# Tuning a nanobody against a DUF5666 domain

The target is a DUF5666 domain-containing protein from an Acidobacteriota bacterium.

Target sequence: MLLPAVAAAHGGMREIRGTIQKVDTDSVIVKRVDGNIEAVQLTPSTTYKVGNAAGSRRDLRAGSRVVVHFGRDGKALEIHLPPRK

Starting nanobody, numbered sequentially along the chain: EVQLQESGGGLVQAGGSLRLSCAASGSISSIFQMGWYRQAPGKQREVVAVILSSGGTAYVDSVKGRFTISRDNAKNTVYLQMNSLKPEDTAVYYCNVRLPGDLIKPEWGKGTLVTVSS

Structure prediction before any mutation:
């Protein structure tokens, strides 16, 4: 089976793109480009990139564009933010 | 496994209000996210509002300022207060949960019909 096996071969990795609506204690709410709202769970293992540089949870800002890469557990594995000016 | 039962739908005139309830068969205090979703005839199911275990909330733009999601962990119940209803809000409304590590629970309930007449 090609399609399901291909998805599994990528480690079940899913990504979403959108704009941060809110930053909570252990989560961020993202409005996806299709208009849907998705809550993203953050963990101590979640990594952050700001442009090409390493970042942290403190770089999350409401209004910022974002790409979220999910791990196999459905939690944020890596979060990409645009470069700071 | 958490089982969910929606209630509170009905027929209401535009400008009116309804309050939906989502009763859970198990504790909702450990659930990362609960949400209300809706499906209008001929459309895909869309998210309306979400509430996180932390208390954070978010809404689709078309309902901001009119709808309020809340939860009562002691009663294992999530509510959707819908004010200033418009005909475009007519849909079957569903609640569902998202556990840590899971996407939306794949099993959907029957939902509760909300019909808003002009």
């Amino acid at each position: 089976m090609l399609l399901p096996a291909v998805a599994a071969a990528h480690g079940g990795m899913r990504e979403i793109r959108g704009t941060i609506q809110k930053v909570d204690t252990d989560s961020v709410i993202v409005k996806r480009v299709d208009g849907n709202i998705e809550a993203v769970q953050l963990t101590p293992s979640t990594t952050y990139k700001v442009g090409n540089a390493a970042g942290s949870r403190r770089d999350l800002r409401a209004g910022s564009r974002v790409v979220v890469h999910f791990g196999r557990d459905g939690k944020a594995l890596e979060i990409h933010l645009p470069p700071r000016k | 496994e958490v089982q969910l039962q929606e209630s509170g739908g009905g027929l209401v005139q535009a400008g009116g209000s309804l309050r939906l309830s989502c009763a859970a068969s198990g504790s909702i205090s450990s659930i990362f996210q609960m949400g209300w979703y809706r499906q209008a005839p001929g459309k895909q199911r869309e998210v309306v509002a979400v509430i996180l275990s932390s208390g954070g909330t978010a809404y689709v733009d078309s309902v901001k300022g009119r709808f309020t999601i809340s939860r009562d962990n002691a009663k294992n119940t999530v509510y959707l207060q819908m004010n200033s209803l418009k005909p475009e809000d007519t849909a079957v409304y569903y609640c569902n949960v998202r556990l840590p590590g899971d996407l939306i629970k794949p099993e959907w309930g029957k939902g509760t019909l909300v019909t808003v007449s002009s």

Every structure and effect here comes from computational prediction rather than measurement.

## CDR3 and its neighboring loops

The first mutant is Asp102Asn, at a CDR3 position with no steady hold on the target. The mutation renders the binder more potent in the prediction, and it becomes the current lead. Asn102 makes no steady contact either, but neighboring Leu103 now rests on the target's Gln41 and Lys75, while the binder's Arg98 loses its salt bridge to Glu38. Removing a negative charge may help the loop settle near the target's acidic Asp73.

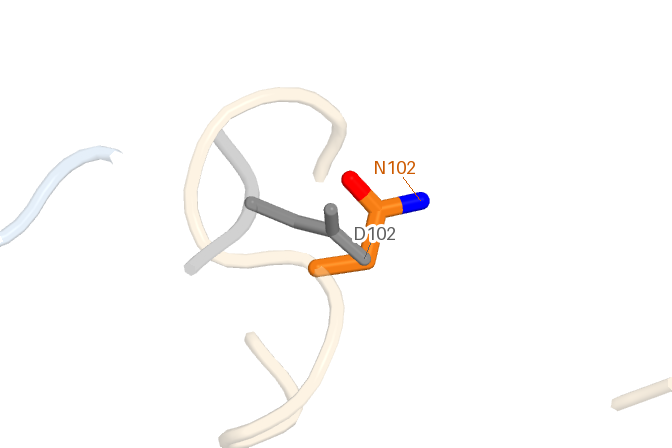
Asp102Asn, with the old side chain in gray and the new one in orange; target residues, blue in the close-ups, are too distant to be drawn here. Dashes in these pictures mark polar contacts in a single prediction; the text goes by what most predictions agree on, which may be fewer bonds.

Gln33Glu alters a CDR1 residue that only grazes the target's Ala39. With it in place, the binder is predicted to underperform the current lead by a wide margin. No reliable bound arrangement emerges. Glutamate is nearly the same shape as glutamine, so charge is the likely problem, perhaps because the target's Glu38 is nearby.

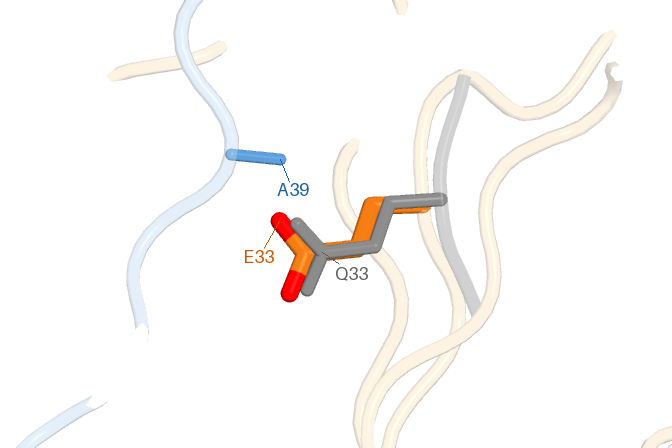
Gln33Glu beside the target's Ala39.

The next mutant combines Phe32Tyr, Leu52Lys and Ile104Ser. In the lead, CDR1's Phe32 lies on the target's Ser27, Ala39 and Gln41, CDR2's Leu52 on Asp24 and Ile29, and CDR3's Ile104 on Asp73. The trio is expected to weaken the complex severely, and is dropped. The model cannot place this binder with confidence. All three mutations add polarity where nonpolar side chains were packed, but none can be blamed individually.

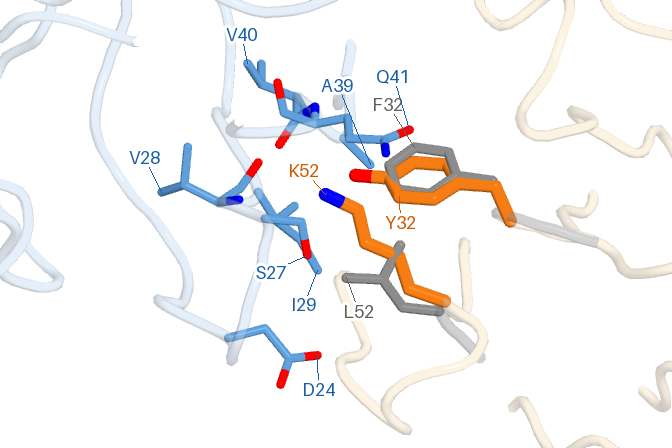
Leu52Lys and Phe32Tyr laid onto the earlier design's pose, near the target's Asp24, Ser27, Ile29, Ala39 and Gln41.

Pro100Lys replaces a CDR3 proline that just brushes the target's Lys75. For the binder carrying it, predicted association is strongly favored over the current lead, so it takes over. Lys100 only skims the target's Gln41 and Lys75, and the binder's Leu103 gains packing on Gly74. Such light contacts hardly explain so large a gain. Losing the proline ring may free the backbone to adopt a better shape.

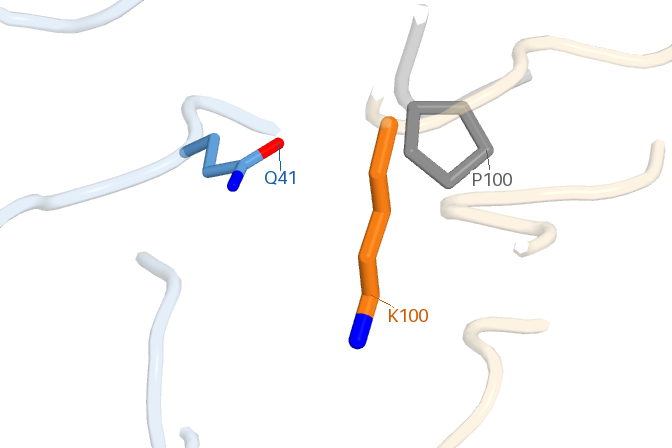
Pro100Lys beside the target's Gln41.

## CDR2 and CDR1 on the target's strands

In CDR2, Gly56Ile adds a side chain where the binder scarcely reaches the target's Lys22 and Asp24. The mutation appears beneficial to predicted binding and joins the lead. Ile56 packs against both residues, and the backbone of the binder's Thr57 forms a hydrogen bond to Lys22, although Leu52 lets go of Asp24. Isoleucine probably fills empty space, since even charged side chains have carbon stems to pack against.

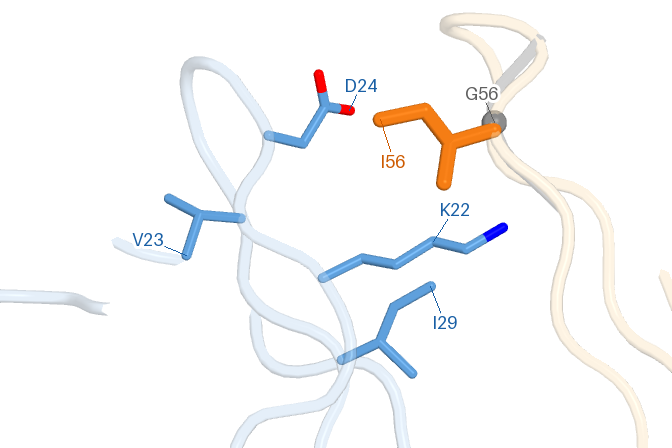
Gly56Ile with the target's Lys22, Val23, Asp24 and Ile29.

Phe32Leu shrinks the CDR1 residue that now covers the target's Ser27, Ala39, Val40 and Gln41. Incorporating it is predicted to reduce affinity sharply, so Phe32 stays. No trustworthy pose is found. Leucine is also hydrophobic, which suggests that this patch needs the broad, flat face of the phenyl ring.

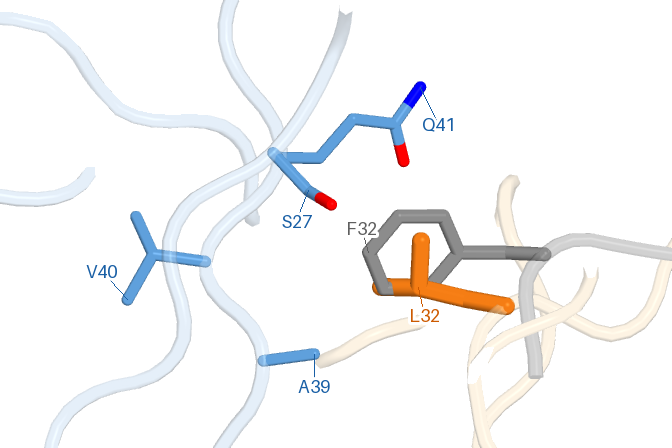
Phe32Leu with the target's Ser27, Ala39, Val40 and Gln41.

Thr57Ala trims the CDR2 residue whose backbone bonds to the target's Lys22. It leaves the binder's modelled potency about the same, and is not kept. Ala57 makes the same bond, as one might expect when the side chain plays no part in it. Elsewhere, the binder's Leu52 regains the target's Asp24, and framework Val47 loses a backbone hydrogen bond to Asn36.

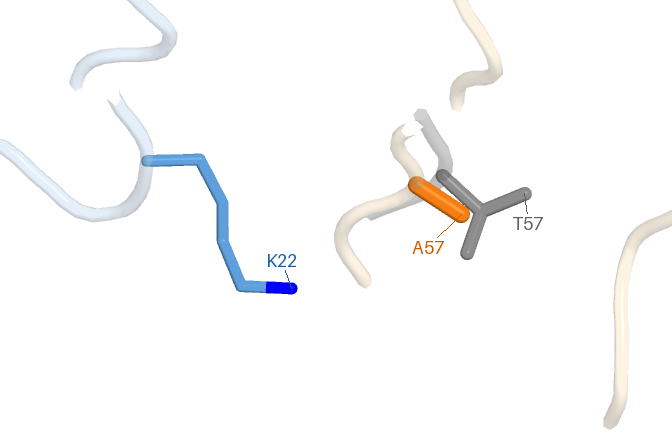
Thr57Ala next to the target's Lys22.

## Around the target's Ala39 and Gln41

Lys100Tyr revisits the CDR3 position in light contact with the target's Gln41 and Lys75. With tyrosine in place, the binder is predicted to match the current lead, which keeps its lysine. Tyr100 packs on Gln41, the binder's Leu52 picks up Asp24, and Leu103 slips off Lys75. That such different side chains do equally well supports the idea that the earlier gain came from removing proline.

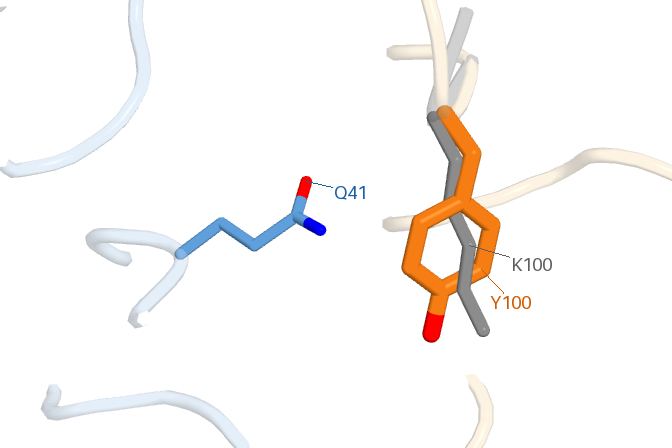
Lys100Tyr beside the target's Gln41.

Arg98Phe replaces the CDR3 arginine that hydrogen-bonds to the backbone of the target's Ala39. This mutation is expected to weaken the complex, and Arg98 remains. Phe98 finds no lasting contact. Its ring cannot donate a hydrogen bond, which likely leaves the target's backbone without its partner.

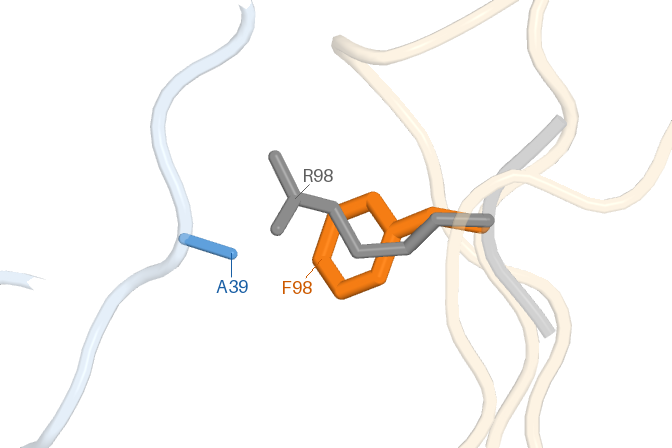
Arg98Phe near the target's Ala39.

Leu52Tyr enlarges the CDR2 residue resting on the target's Ile29. For this mutant, computed association is heavily disfavored relative to the current lead, and it is set aside. The model settles on no convincing complex. A longer, rigid side chain with a polar tip probably fits poorly where leucine meets isoleucine.

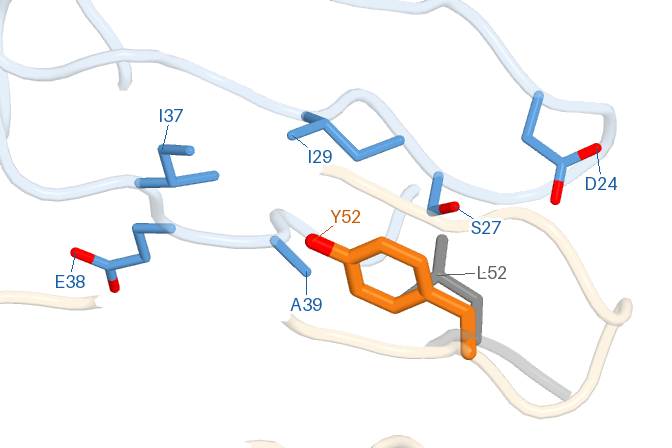
Leu52Tyr among the target's Asp24, Ser27, Ile29, Ile37, Glu38 and Ala39.

## CDR3 and the target's Arg72–Lys75 loop

Leu103Thr puts a small polar residue where the binder packs against the target's Gln41, Gly74 and Lys75. It appears inconsequential for predicted binding, so the lead is unchanged. Thr103 trades that packing for a hydrogen bond to the backbone of the target's Asp73, and the binder's Ile104 gains Gly74. The gains and losses seem to cancel.

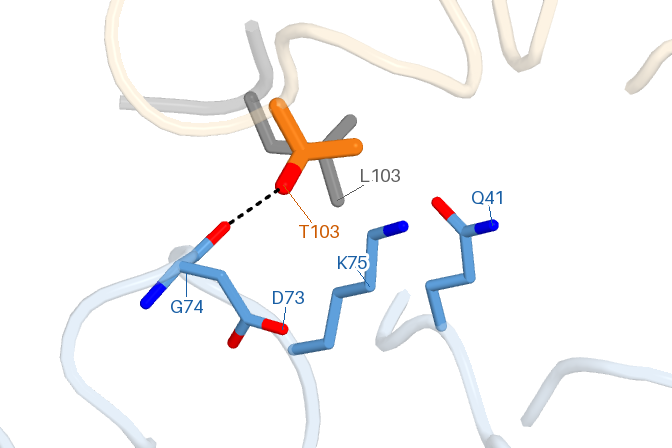
Leu103Thr with the target's Gln41, Asp73, Gly74 and Lys75.

One residue along, Ile104Met changes the side chain lying on the target's Asp73. Incorporating it is not expected to alter affinity appreciably, and it is not carried forward. Met104 reaches Gly74 as well as Asp73, but extra nonpolar contact with this polar loop seems to be worth little.

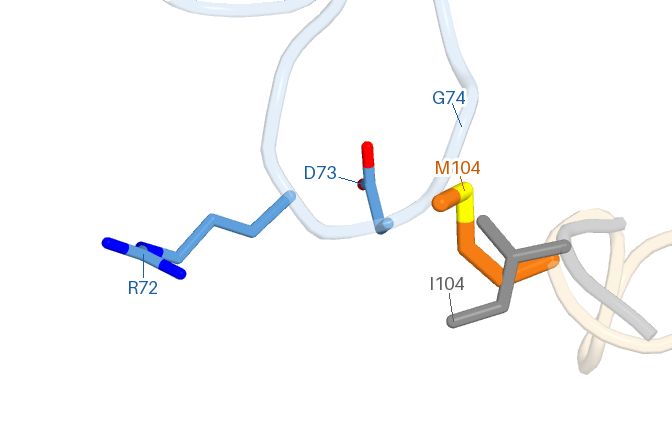
Ile104Met with the target's Arg72, Asp73 and Gly74.

Ile104Thr tries something smaller and more polar against the same Asp73. It renders the binder neither more nor less potent in the model, and Ile104 stays. Thr104 preserves the contact, which suggests that this position does not depend on a large hydrophobic side chain.

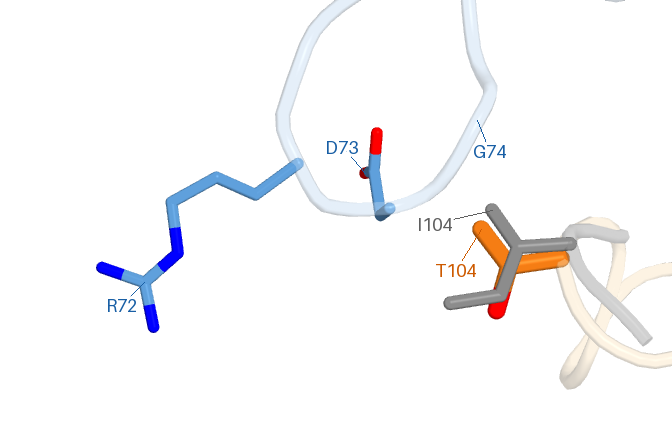
Ile104Thr with the target's Arg72, Asp73 and Gly74.

## The target's Ile29 and Ser27

Ala58Pro alters a small CDR2 residue that sits against the target's Ile29. With proline in place, the binder is predicted to fall far short of the current lead, so alanine is retained. Pro58 still touches Ile29, but the backbone hydrogen bond from the binder's Thr57 to the target's Lys22 disappears. Proline's constrained backbone probably distorts this stretch.

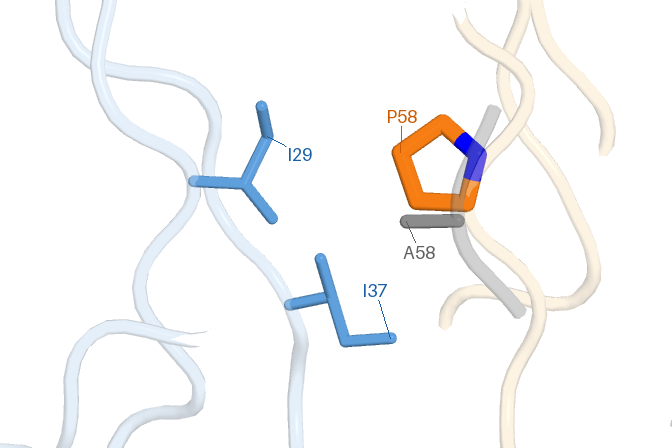
Ala58Pro with the target's Ile29 and Ile37.

Phe32His puts a different ring on the target's Ser27, Ala39, Val40 and Gln41. It is expected to weaken the complex greatly, and is discarded. His32 holds only Gln41, while the binder's Leu52 comes off Ile29 and Leu103 off Gly74. Taken with the leucine mutant, this suggests that the site needs a ring that is both large and nonpolar, and that it helps seat the other loops.

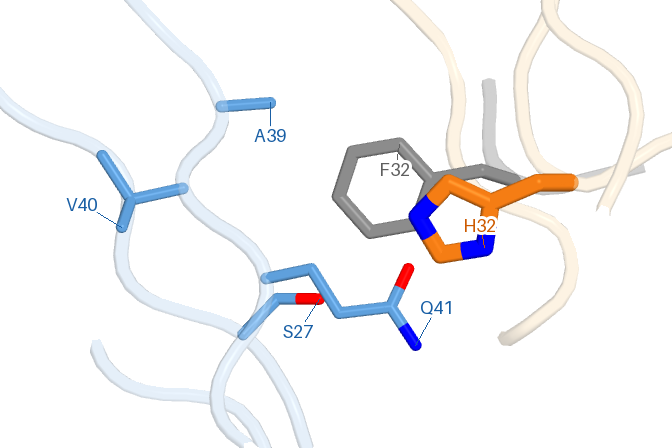
Phe32His with the target's Ser27, Ala39, Val40 and Gln41.

## CDR1 and the length of CDR3

Ser30Arg, Gln33Val and Ile104Ser arrive together. In the lead, Ser30 has no steady partner, Gln33 grazes the target's Ala39, and Ile104 lies on Asp73. Predicted association is disfavored relative to the current lead, so none is adopted from this mutant.

Arg30 finds no partner, Val33 packs on Ala39, and Ser104 bonds to the backbone of the target's Arg72. The binder also gains backbone hydrogen bonds from Lys100 to Lys75 and from Leu103 to Asp73, plus packing of Leu52 on Asp24. However, its Arg98 loses the bond to Ala39, and Val47 the one to Asn36. The Arg98 loss may outweigh the additions, though the cause cannot be pinned on one mutation.

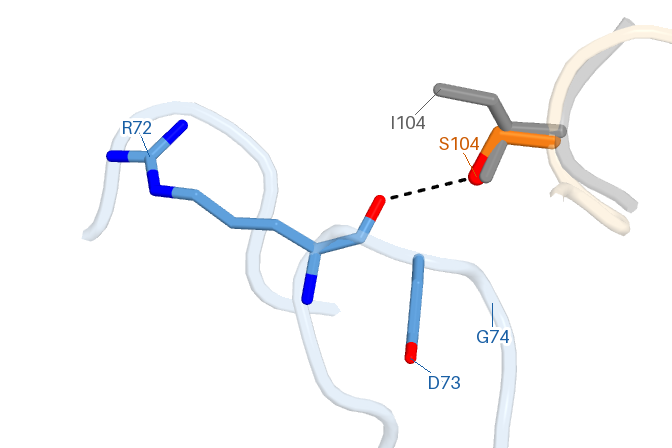
Ile104Ser with the target's Arg72, Asp73 and Gly74.

Another mutant combines Leu99Tyr, Leu103Pro and Ile104Ser in CDR3. Beforehand, Leu99 has no steady contact, Leu103 packs on the target's Gln41, Gly74 and Lys75, and Ile104 on Asp73. The combination appears beneficial to predicted binding and becomes the lead.

Pro103 keeps leucine's contacts, Tyr99 brushes Gln41, and Ser104 lightly touches the target's Arg72 through Gly74. The backbone of the binder's Lys100 now bonds to Gln41 and Lys75, and that of Gly101 to Lys75, while Val47 loses its bond to Asn36. The loop may be held in a shape better suited to hydrogen bonding, but the credit belongs to the set.

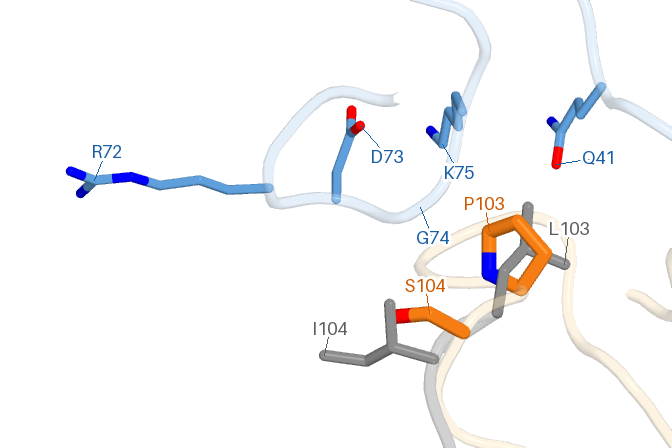
Leu103Pro and Ile104Ser with the target's Gln41 and Arg72 through Lys75.

## What this target wants

The best design overall carries Gly56Ile, Leu99Tyr, Pro100Lys, Asp102Asn, Leu103Pro and Ile104Ser. It is predicted to bind far better than the starting nanobody, with a confidently modelled interface.

Final sequence: EVQLQESGGGLVQAGGSLRLSCAASGSISSIFQMGWYRQAPGKQREVVAVILSSGITAYVDSVKGRFTISRDNAKNTVYLQMNSLKPEDTAVYYCNVRYKGNPSKPEWGKGTLVTVSS

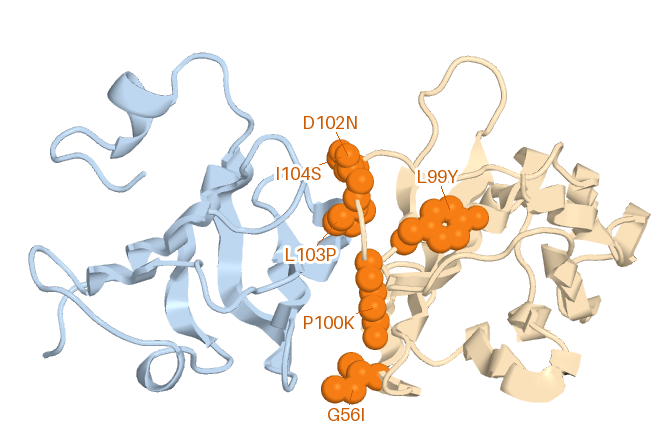
The final complex, with the target in pale blue, the binder in pale orange and side chains that differ from the start as orange spheres.

On the target's strands, the predictions favor a close nonpolar fit: the binder's Phe32 across Ser27, Ala39 and Gln41, Leu52 and a small Ala58 on Ile29, and Ile56 against Asp24. Polar links complete the site, from the binder's Arg98 to the backbone of Ala39, from the Thr57 backbone to Lys22, and from Ser54 to Asp24. In the framework, Val47 packs on the target's Asn36 and Ile37, and Asp61 pairs with Lys31, though neither was varied.

In CDR3, the predictions seem to favor a backbone that can hydrogen-bond to the target's Gln41 and Lys75, with neutral Asn102 against Asp73 and Pro103 packed alongside. Binder positions 100, 103 and 104 accept varied side chains, as 57 in CDR2 accepts alanine.

The predictions argue against acidic residues at binder positions 33 and 102, proline at 58 or 100, a smaller or more polar residue at 32, a bulky aromatic at 52, and giving up the hydrogen bond donor at 98.